# Reading an antibody interface on an OmpR/PhoB-type domain

The target is an OmpR/PhoB-type domain-containing protein from Actinomycetota, and the sequence here may represent just one domain of it. The site is mostly helical, with flanking loops, and mixes arginines and a lysine with polar and hydrophobic side chains.

Target sequence: MQRRGRGAPEEVPSITVGSLVINPQQRDVRLDGVPIRLTRREFDVLAYLAGRVGRVVSRRELLTQVWQQDRIGEEQTIDVHISWLRRKLGETAAAPRFLHTVRGVGVKLVEPE

The binder is an antibody Fv, starting from: VH: QVQLQQSGPRLVRPSQTLSLTCAISGDSISNTAVRWSWIRQSPSRGLEWLGRTYYDGKFSNYYAVSVKSRITVNPDTSRNQFTLQLNSVTPEDTALYYCARETFGRITNGYLDYWGQGTLVTVSS VL: QSALTQPASVSGSPGQSITISCTGTSSDIDLLDSLSWYQQHPDKAPKVLLYDVSKRPSGVSSRFSGSKSGNTASLTISGLQAEDQADYHCSSLANDGSWVFGGGTKLTVL

In silico complex, binder last:
Amino acid sequence: MQRRGRGAPEEVPSITVGSLVINPQQRDVRLDGVPIRLTRREFDVLAYLAGRVGRVVSRRELLTQVWQQDRIGEEQTIDVHISWLRRKLGETAAAPRFLHTVRGVGVKLVEPE
Amino acid sequence: QVQLQQSGPRLVRPSQTLSLTCAISGDSISNTAVRWSWIRQSPSRGLEWLGRTYYDGKFSNYYAVSVKSRITVNPDTSRNQFTLQLNSVTPEDTALYYCARETFGRITNGYLDYWGQGTLVTVSS
Amino acid sequence: QSALTQPASVSGSPGQSITISCTGTSSDIDLLDSLSWYQQHPDKAPKVLLYDVSKRPSGVSSRFSGSKSGNTASLTISGLQAEDQADYHCSSLANDGSWVFGGGTKLTVL
């Protein structure tokens, strides 16, 4: 156990997924070097997925971890936020690049081919 | 220039279905960068969003909780228009009805940039 | 009981600046991030003045400006003119994808 770093600031590293760069400390997101304007919740969803690249994350897990279970049964909120994120990333559900739905399981963030 | 032209009856009897049409010129109902909404306005409720349709590889619909059991919004790609159907109307559904386009992009969270001219629908016997 | 609250009316004289407030609830922390303002003259459809709190669409006068602080967004109209007499509505996208509107504010000039 190391308690000597208790007063040191905790640094959260930027996450890079292909051309997508997410800075959690500054809450900044760039795609191909261009900043993307996200709401607070859009950012939190994207950052959560970016911390788990390639892993399928369920709608329930996103509600629990991002919305802290304030509204049980609110899966539409997740679907809406995924739709908003896709548009801001320049993709659609029919032509996904970063955000892929796995039917019956959830959504994952991947590096585009 | 985008224009939204509304049409439909101005008087509807209680318990019947209110049906309005919004015809689009200068844009396509299949434009993946926008969404198509119905909003109404009354003295008692102010502006109230009712629902939307939009195309993202297929058409999706979202409805306000207050009307979701009675509302349908139908896109029509062949006529470049979308319709509002509101079933089982009561006098509380008397309002000025608007269609509107929602726009957004990578640098905006969205807003309603074009509105139809409005259709006053009265529900009475 | 809208999630966005506006004063029912405000008034001002030509040349003055006025401010119209729009207050959200603390339970929806994201509500004001997408706030837009609409001007509505009698018998006309609303017309967007501002989006994303403070951005103006092309063609909207710089006399209209927006800001937010805490749980309150504000529309400021500087150099008030007679044509500014209208109803003003704030609106936002809620987390469930619905649009929420404030109750509206009637601006009387003079």

All structures and binding effects described here come from computation, and none is measured. Residues are numbered sequentially along each chain, without an antibody numbering scheme. Each trial is compared with the parent, meaning the best design up to that point, and only a mutation that improves on it is carried forward.

## 1. Light-chain D33S

Light-chain Asp33, in CDR-L1, only grazes target Arg37, Thr39 and Arg40. Changing it to serine leaves predicted binding about the same, so the parent stays. The serine brushes Thr39, and light-chain Asp30 gains a hydrogen bond to the backbone of target Arg41. The charge at position 33 seems to matter little in this background.

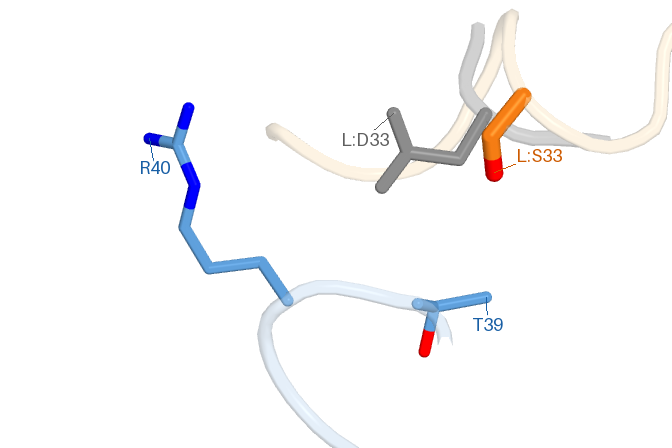
Light-chain D33S, with the old side chain in gray, the new one in orange, and target Thr39 and Arg40 in blue. Throughout, dashed lines are the polar contacts of just the one model drawn; some don't hold up in repeat predictions, and the text doesn't count them.

## 2. Heavy-chain R106W

Heavy-chain Arg106, in CDR-H3, makes a backbone-to-backbone hydrogen bond with target Arg37 and lies against target Lys88. Tryptophan here is strongly disfavored by the calculation. The variant cannot be placed reliably on the target, so its contacts are unknown. A broad, rigid indole may not fit where a slender arginine does.

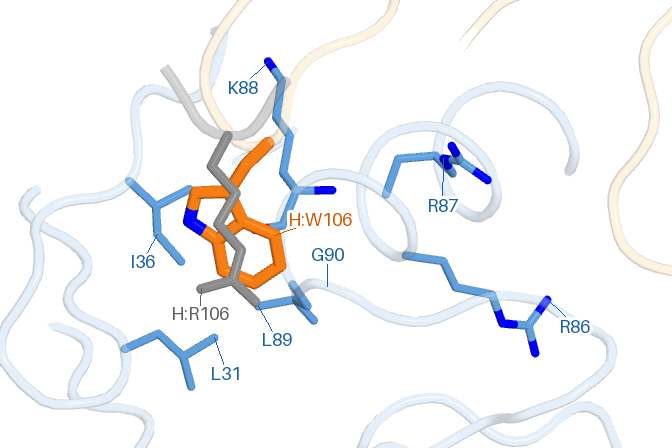
Heavy-chain R106W laid onto the parent's pose, near target residues including Ile36, Arg87 and Lys88.

## 3. Heavy-chain R106M

The same arginine, with its contacts to target Arg37 and Lys88, now becomes methionine. The calculation is essentially indifferent, and arginine is retained. Methionine still rests against Lys88 but lacks the Arg37 bond, while heavy-chain Asp56 gains a main-chain hydrogen bond with target Ala94. A flexible, unbranched side chain apparently serves here even without a charge.

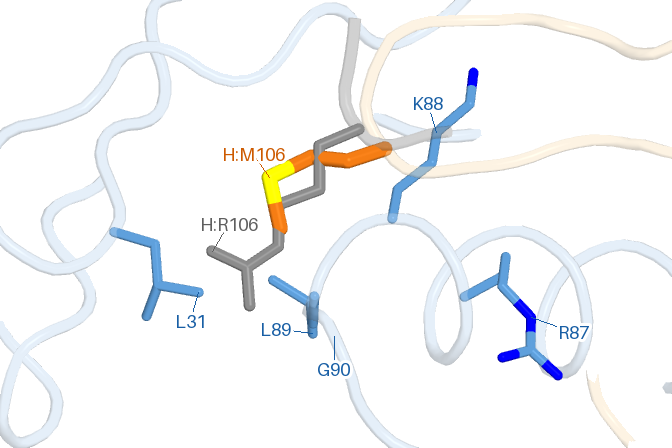
Heavy-chain R106M with target Leu31 and the stretch from Arg87 to Gly90.

## 4. Light-chain S27T

Light-chain Ser27, in CDR-L1, has no persistent contact with the target. Threonine makes no appreciable difference to predicted binding and is not kept. It does not engage the target either, so its extra methyl group presumably has nothing to act on.

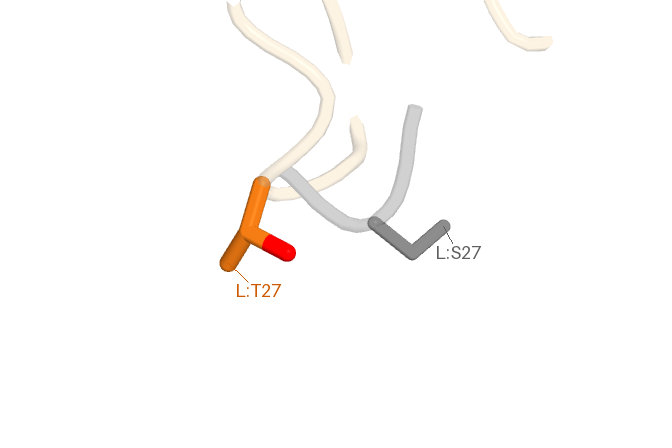
Light-chain S27T, with no target residue near enough to draw.

## 5. Light-chain L31D

Light-chain Leu31, also in CDR-L1, likewise holds no lasting contact with the target. Aspartate is predicted to strengthen binding, and this variant becomes the parent.

The aspartate only skims target Arg40. Elsewhere, heavy-chain Tyr54 now meets target Val80, heavy-chain Tyr62 packs against and hydrogen-bonds to target Thr77, and light-chain Asn95 loses contact with target His81. A negative charge near a basic patch may help the whole Fv settle, although the direct contact is too slight to explain much.

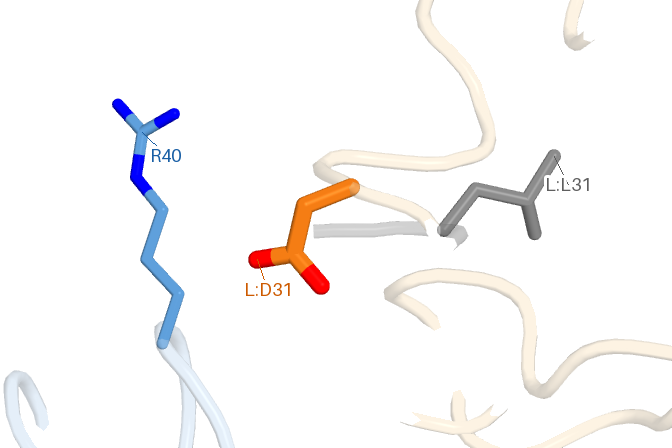
Light-chain L31D beside target Arg40, with the old binder laid onto the new pose.

## 6. Heavy-chain R106L

In this parent, heavy-chain Arg106 keeps its contacts with target Arg37 and Lys88 and also hydrogen-bonds to the Lys88 backbone. Leucine is predicted to weaken binding greatly, and no dependable pose emerges. Since methionine is tolerated in the earlier parent and tryptophan is not, shape is a likelier explanation than lost charge: the position seems to want a long, unbranched chain.

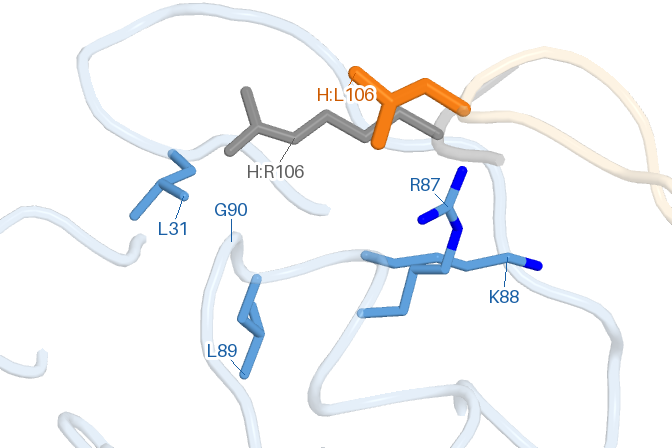
Heavy-chain R106L near target Leu31, Arg87, Lys88, Leu89 and Gly90.

## 7. Heavy-chain G110Y

Heavy-chain Gly110, in CDR-H3, has no side chain and no regular partner on the target. Tyrosine is favored by the calculation and is carried forward.

It packs against target Thr39, Glu42 and Trp84 and hydrogen-bonds to Glu42 and Lys88, while neighboring heavy-chain Asn109 gives up its contact with Thr39. Tyrosine probably fills unused space, offering a ring to the nonpolar surface and a hydroxyl to the charged groups beside it.

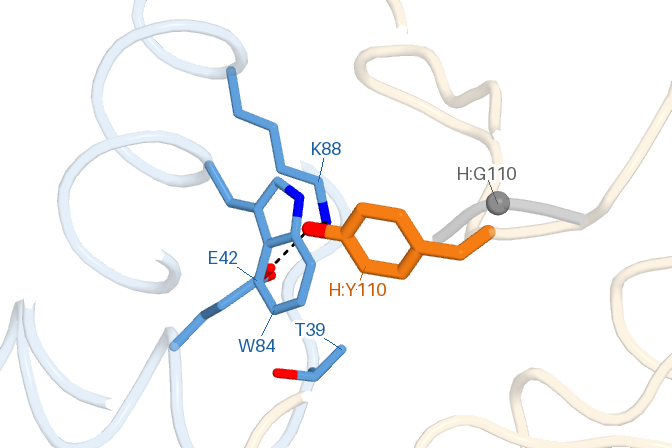
Heavy-chain G110Y among target Thr39, Glu42, Trp84 and Lys88.

## 8. Light-chain L93W

Light-chain Leu93, in CDR-L3, sits against target Trp84. Tryptophan is heavily disfavored by the calculation, so leucine stays. The new ring still touches Trp84, and the contacts alone do not explain the drop. The added bulk finds no further partner and may be hard to accommodate.

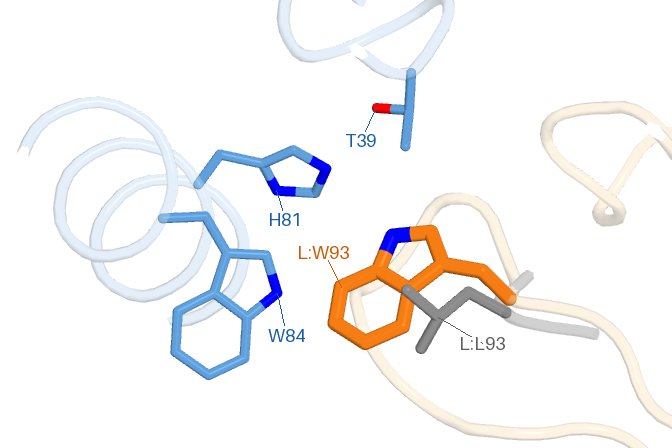
Light-chain L93W with target Thr39, His81 and Trp84.

## 9. Light-chain N95P

Light-chain Asn95, in CDR-L3, leans on target Arg41 and hydrogen-bonds through its backbone to target Trp67. Proline is predicted to weaken binding and is set aside.

It preserves both contacts and adds a backbone hydrogen bond to target His81, and other contacts appear elsewhere. However, light-chain Asp30 loses its salt bridge to target Arg41 and its packing with Arg40, and heavy-chain Tyr62 no longer packs against target Thr77. Proline's constrained backbone may shift the fit at a net cost.

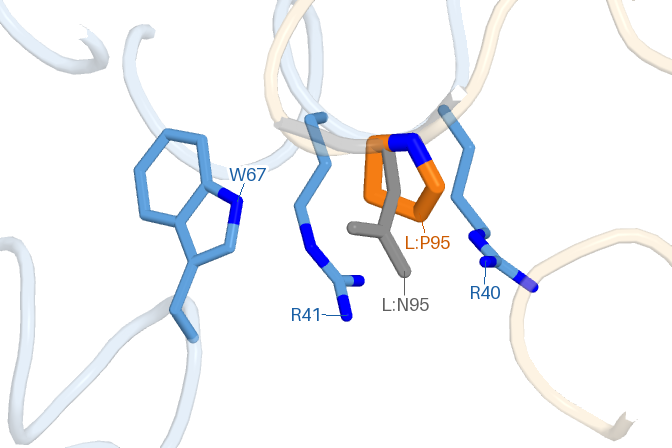
Light-chain N95P with target Arg40, Arg41 and Trp67.

## 10. Heavy-chain N109D

Heavy-chain Asn109, in CDR-H3, lies against target Arg37. Aspartate, similar in shape but charged, is predicted to weaken binding sharply. It does form a salt bridge with Arg37, but heavy-chain Tyr54, Tyr62 and Tyr63 lose contacts with target Val80, Thr77 and Gln76, respectively. The new ion pair may draw the binder away from that helix.

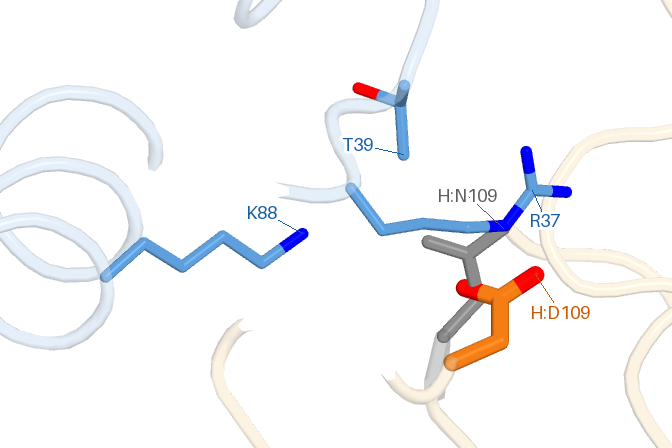
Heavy-chain N109D with target Arg37, Thr39 and Lys88.

## 11. Light-chain D52W

Light-chain Asp52, in CDR-L2, packs against target Arg37 and forms a salt bridge with it. Tryptophan is strongly disfavored by the calculation. The ring spreads over target Arg37, Leu38 and Thr39, but the salt bridge is gone. Heavy-chain Tyr54 also loses its packing with target Val80 and Ser83, and heavy-chain Asp56 its hydrogen bond to Ser83. Broader contact seems a poor exchange for the charge pair and the original seating.

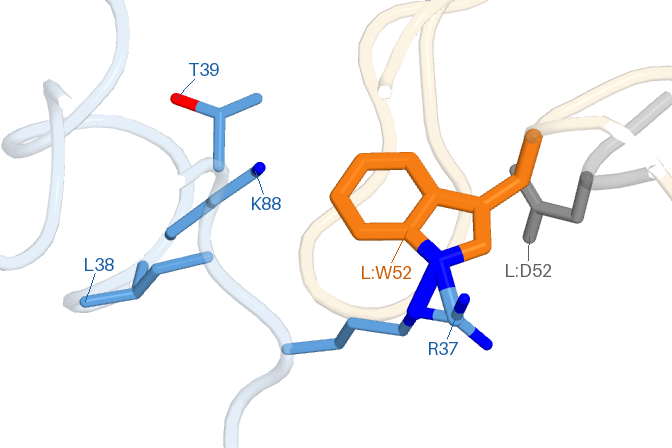
Light-chain D52W with target Arg37, Leu38, Thr39 and Lys88.

## 12. Light-chain D30E

Light-chain Asp30, in CDR-L1, touches target Arg40 and forms a salt bridge with Arg41. Lengthening it to glutamate is predicted to weaken binding substantially. Glutamate pairs with both arginines, while heavy-chain Tyr63 loses its backbone hydrogen bond to target Gln76. These changes do not readily account for so large a penalty, though the longer chain may cost more to hold in place.

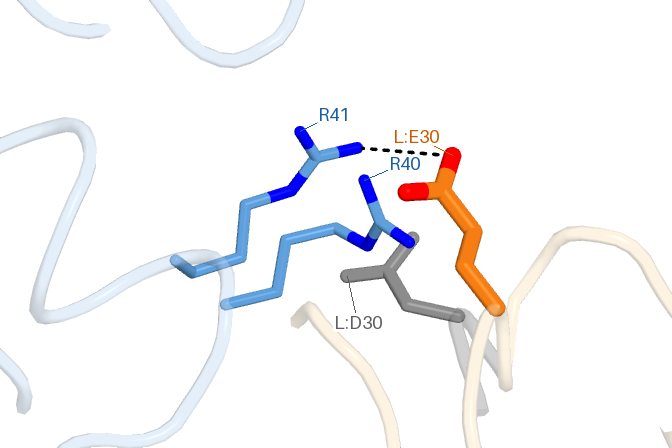
Light-chain D30E beside target Arg40 and Arg41.

## 13. Light-chain N95F

Light-chain Asn95, which contacts target Arg41 and Trp67, now becomes phenylalanine. The mutation is disfavored by the calculation, and by a wide margin. Both local contacts survive, but heavy-chain Tyr54, Tyr62 and Tyr63 lose contacts with target Val80, Thr77 and Gln76. As with proline, the cost appears to fall elsewhere in the interface, perhaps because the ring alters how the Fv sits.

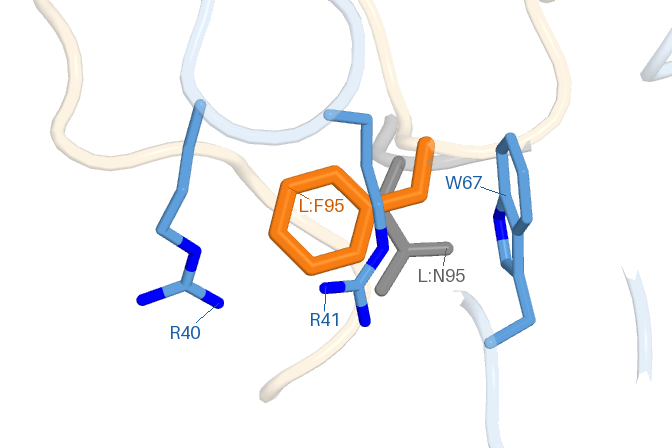
Light-chain N95F near target Arg40, Arg41 and Trp67.

## 14. Light-chain D33L

In the current parent, light-chain Asp33 hydrogen-bonds through its backbone to target Arg37. Leucine is predicted to weaken binding severely. It trades that bond for packing against target Thr39 and Trp84, while heavy-chain Tyr54 and Asp56 lose contacts around target Val80 and Ser83. Given the earlier neutral result with serine, this position probably suits a small polar residue, charged or not.

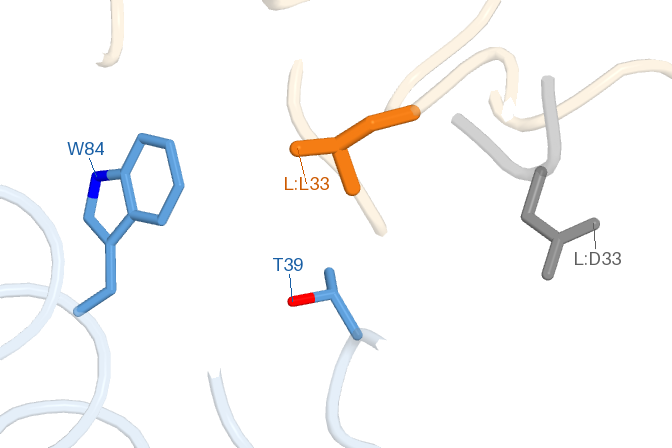
Light-chain D33L with target Thr39 and Trp84, the old binder laid onto the new pose.

## 15. Heavy-chain R35M

Heavy-chain Arg35, in CDR-H1, hydrogen-bonds to target Ser83. Methionine is strongly favored by the calculation, and the variant becomes the parent.

In place of that hydrogen bond, methionine packs against target Val80 and Trp84. Heavy-chain Arg106 also gains a hydrogen bond to the backbone of target Lys88, while heavy-chain Tyr62 loses its packing with target Thr77. A flexible nonpolar chain likely matches this hydrophobic patch better, and removing a positive charge opposite a basic site may help too.

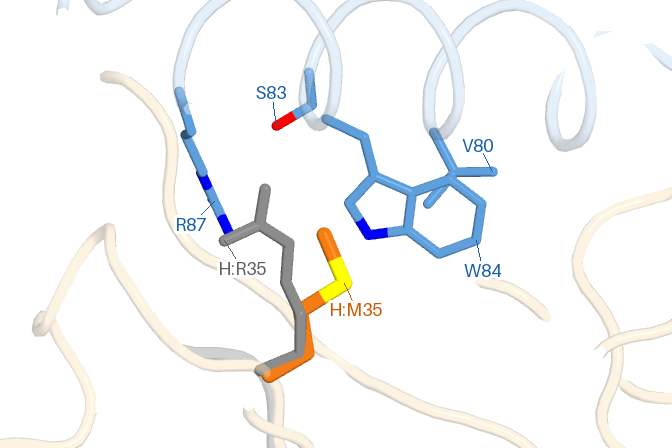
Heavy-chain R35M with target Val80, Ser83, Trp84 and Arg87.

## 16. Heavy-chain V34Q

Heavy-chain Val34, next door in CDR-H1, makes no sustained contact with the target. With glutamine, predicted binding is about unchanged, and the parent stands. Glutamine also stays out of the interface, which probably explains the lack of effect.

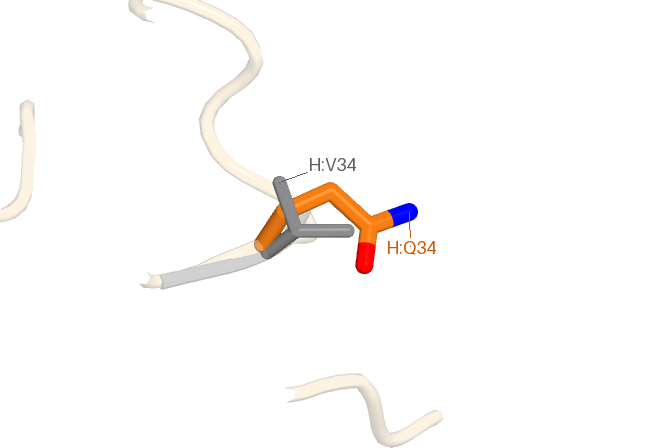
Heavy-chain V34Q, with no target residue within drawing range.

## The resulting design

The best design overall carries light-chain L31D + heavy-chain G110Y + heavy-chain R35M. It is strongly favored over the start by the calculation, and its interface is modelled with confidence.

Final sequence: VH: QVQLQQSGPRLVRPSQTLSLTCAISGDSISNTAVMWSWIRQSPSRGLEWLGRTYYDGKFSNYYAVSVKSRITVNPDTSRNQFTLQLNSVTPEDTALYYCARETFGRITNYYLDYWGQGTLVTVSS VL: QSALTQPASVSGSPGQSITISCTGTSSDIDDLDSLSWYQQHPDKAPKVLLYDVSKRPSGVSSRFSGSKSGNTASLTISGLQAEDQADYHCSSLANDGSWVFGGGTKLTVL

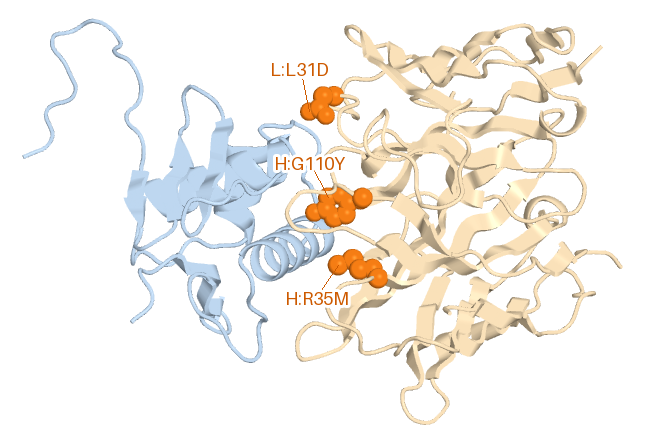
The whole final complex, with the target in pale blue, the binder in pale orange, and side chains that differ from the start as orange spheres.

## What this target wants from a binder

The predictions favor well-fitted nonpolar cover for target Val80 and Trp84, supplied by heavy-chain Met35, Tyr54, Tyr62 and Phe104 and light-chain Leu93. Heavy-chain Tyr110 adds a ring against Trp84 along with hydrogen bonds to target Glu42 and Lys88. Heavy-chain Asp56 provides polar contacts to target Ser83 and Ala93, and heavy-chain position 106 suits a long, unbranched residue, arginine or methionine, beside target Lys88.

Opposite target Arg37, Arg40 and Arg41, the predictions favor short acidic side chains on the light chain: Asp30 and Asp52 form the salt bridges, with Asp31 nearby. Light-chain position 33 does best small and polar, and asparagine is preferred over the alternatives tried at light-chain 95 and heavy-chain 109.

They argue against arginine at heavy-chain 35, leucine or tryptophan at heavy-chain 106, proline at light-chain 95, and extra bulk at light-chain 30, 33, 52, 93 or 95. Even an added salt bridge can accompany weaker predicted binding, so any local gain should be weighed against the heavy chain's hold on the target helix from Gln76 to Trp84.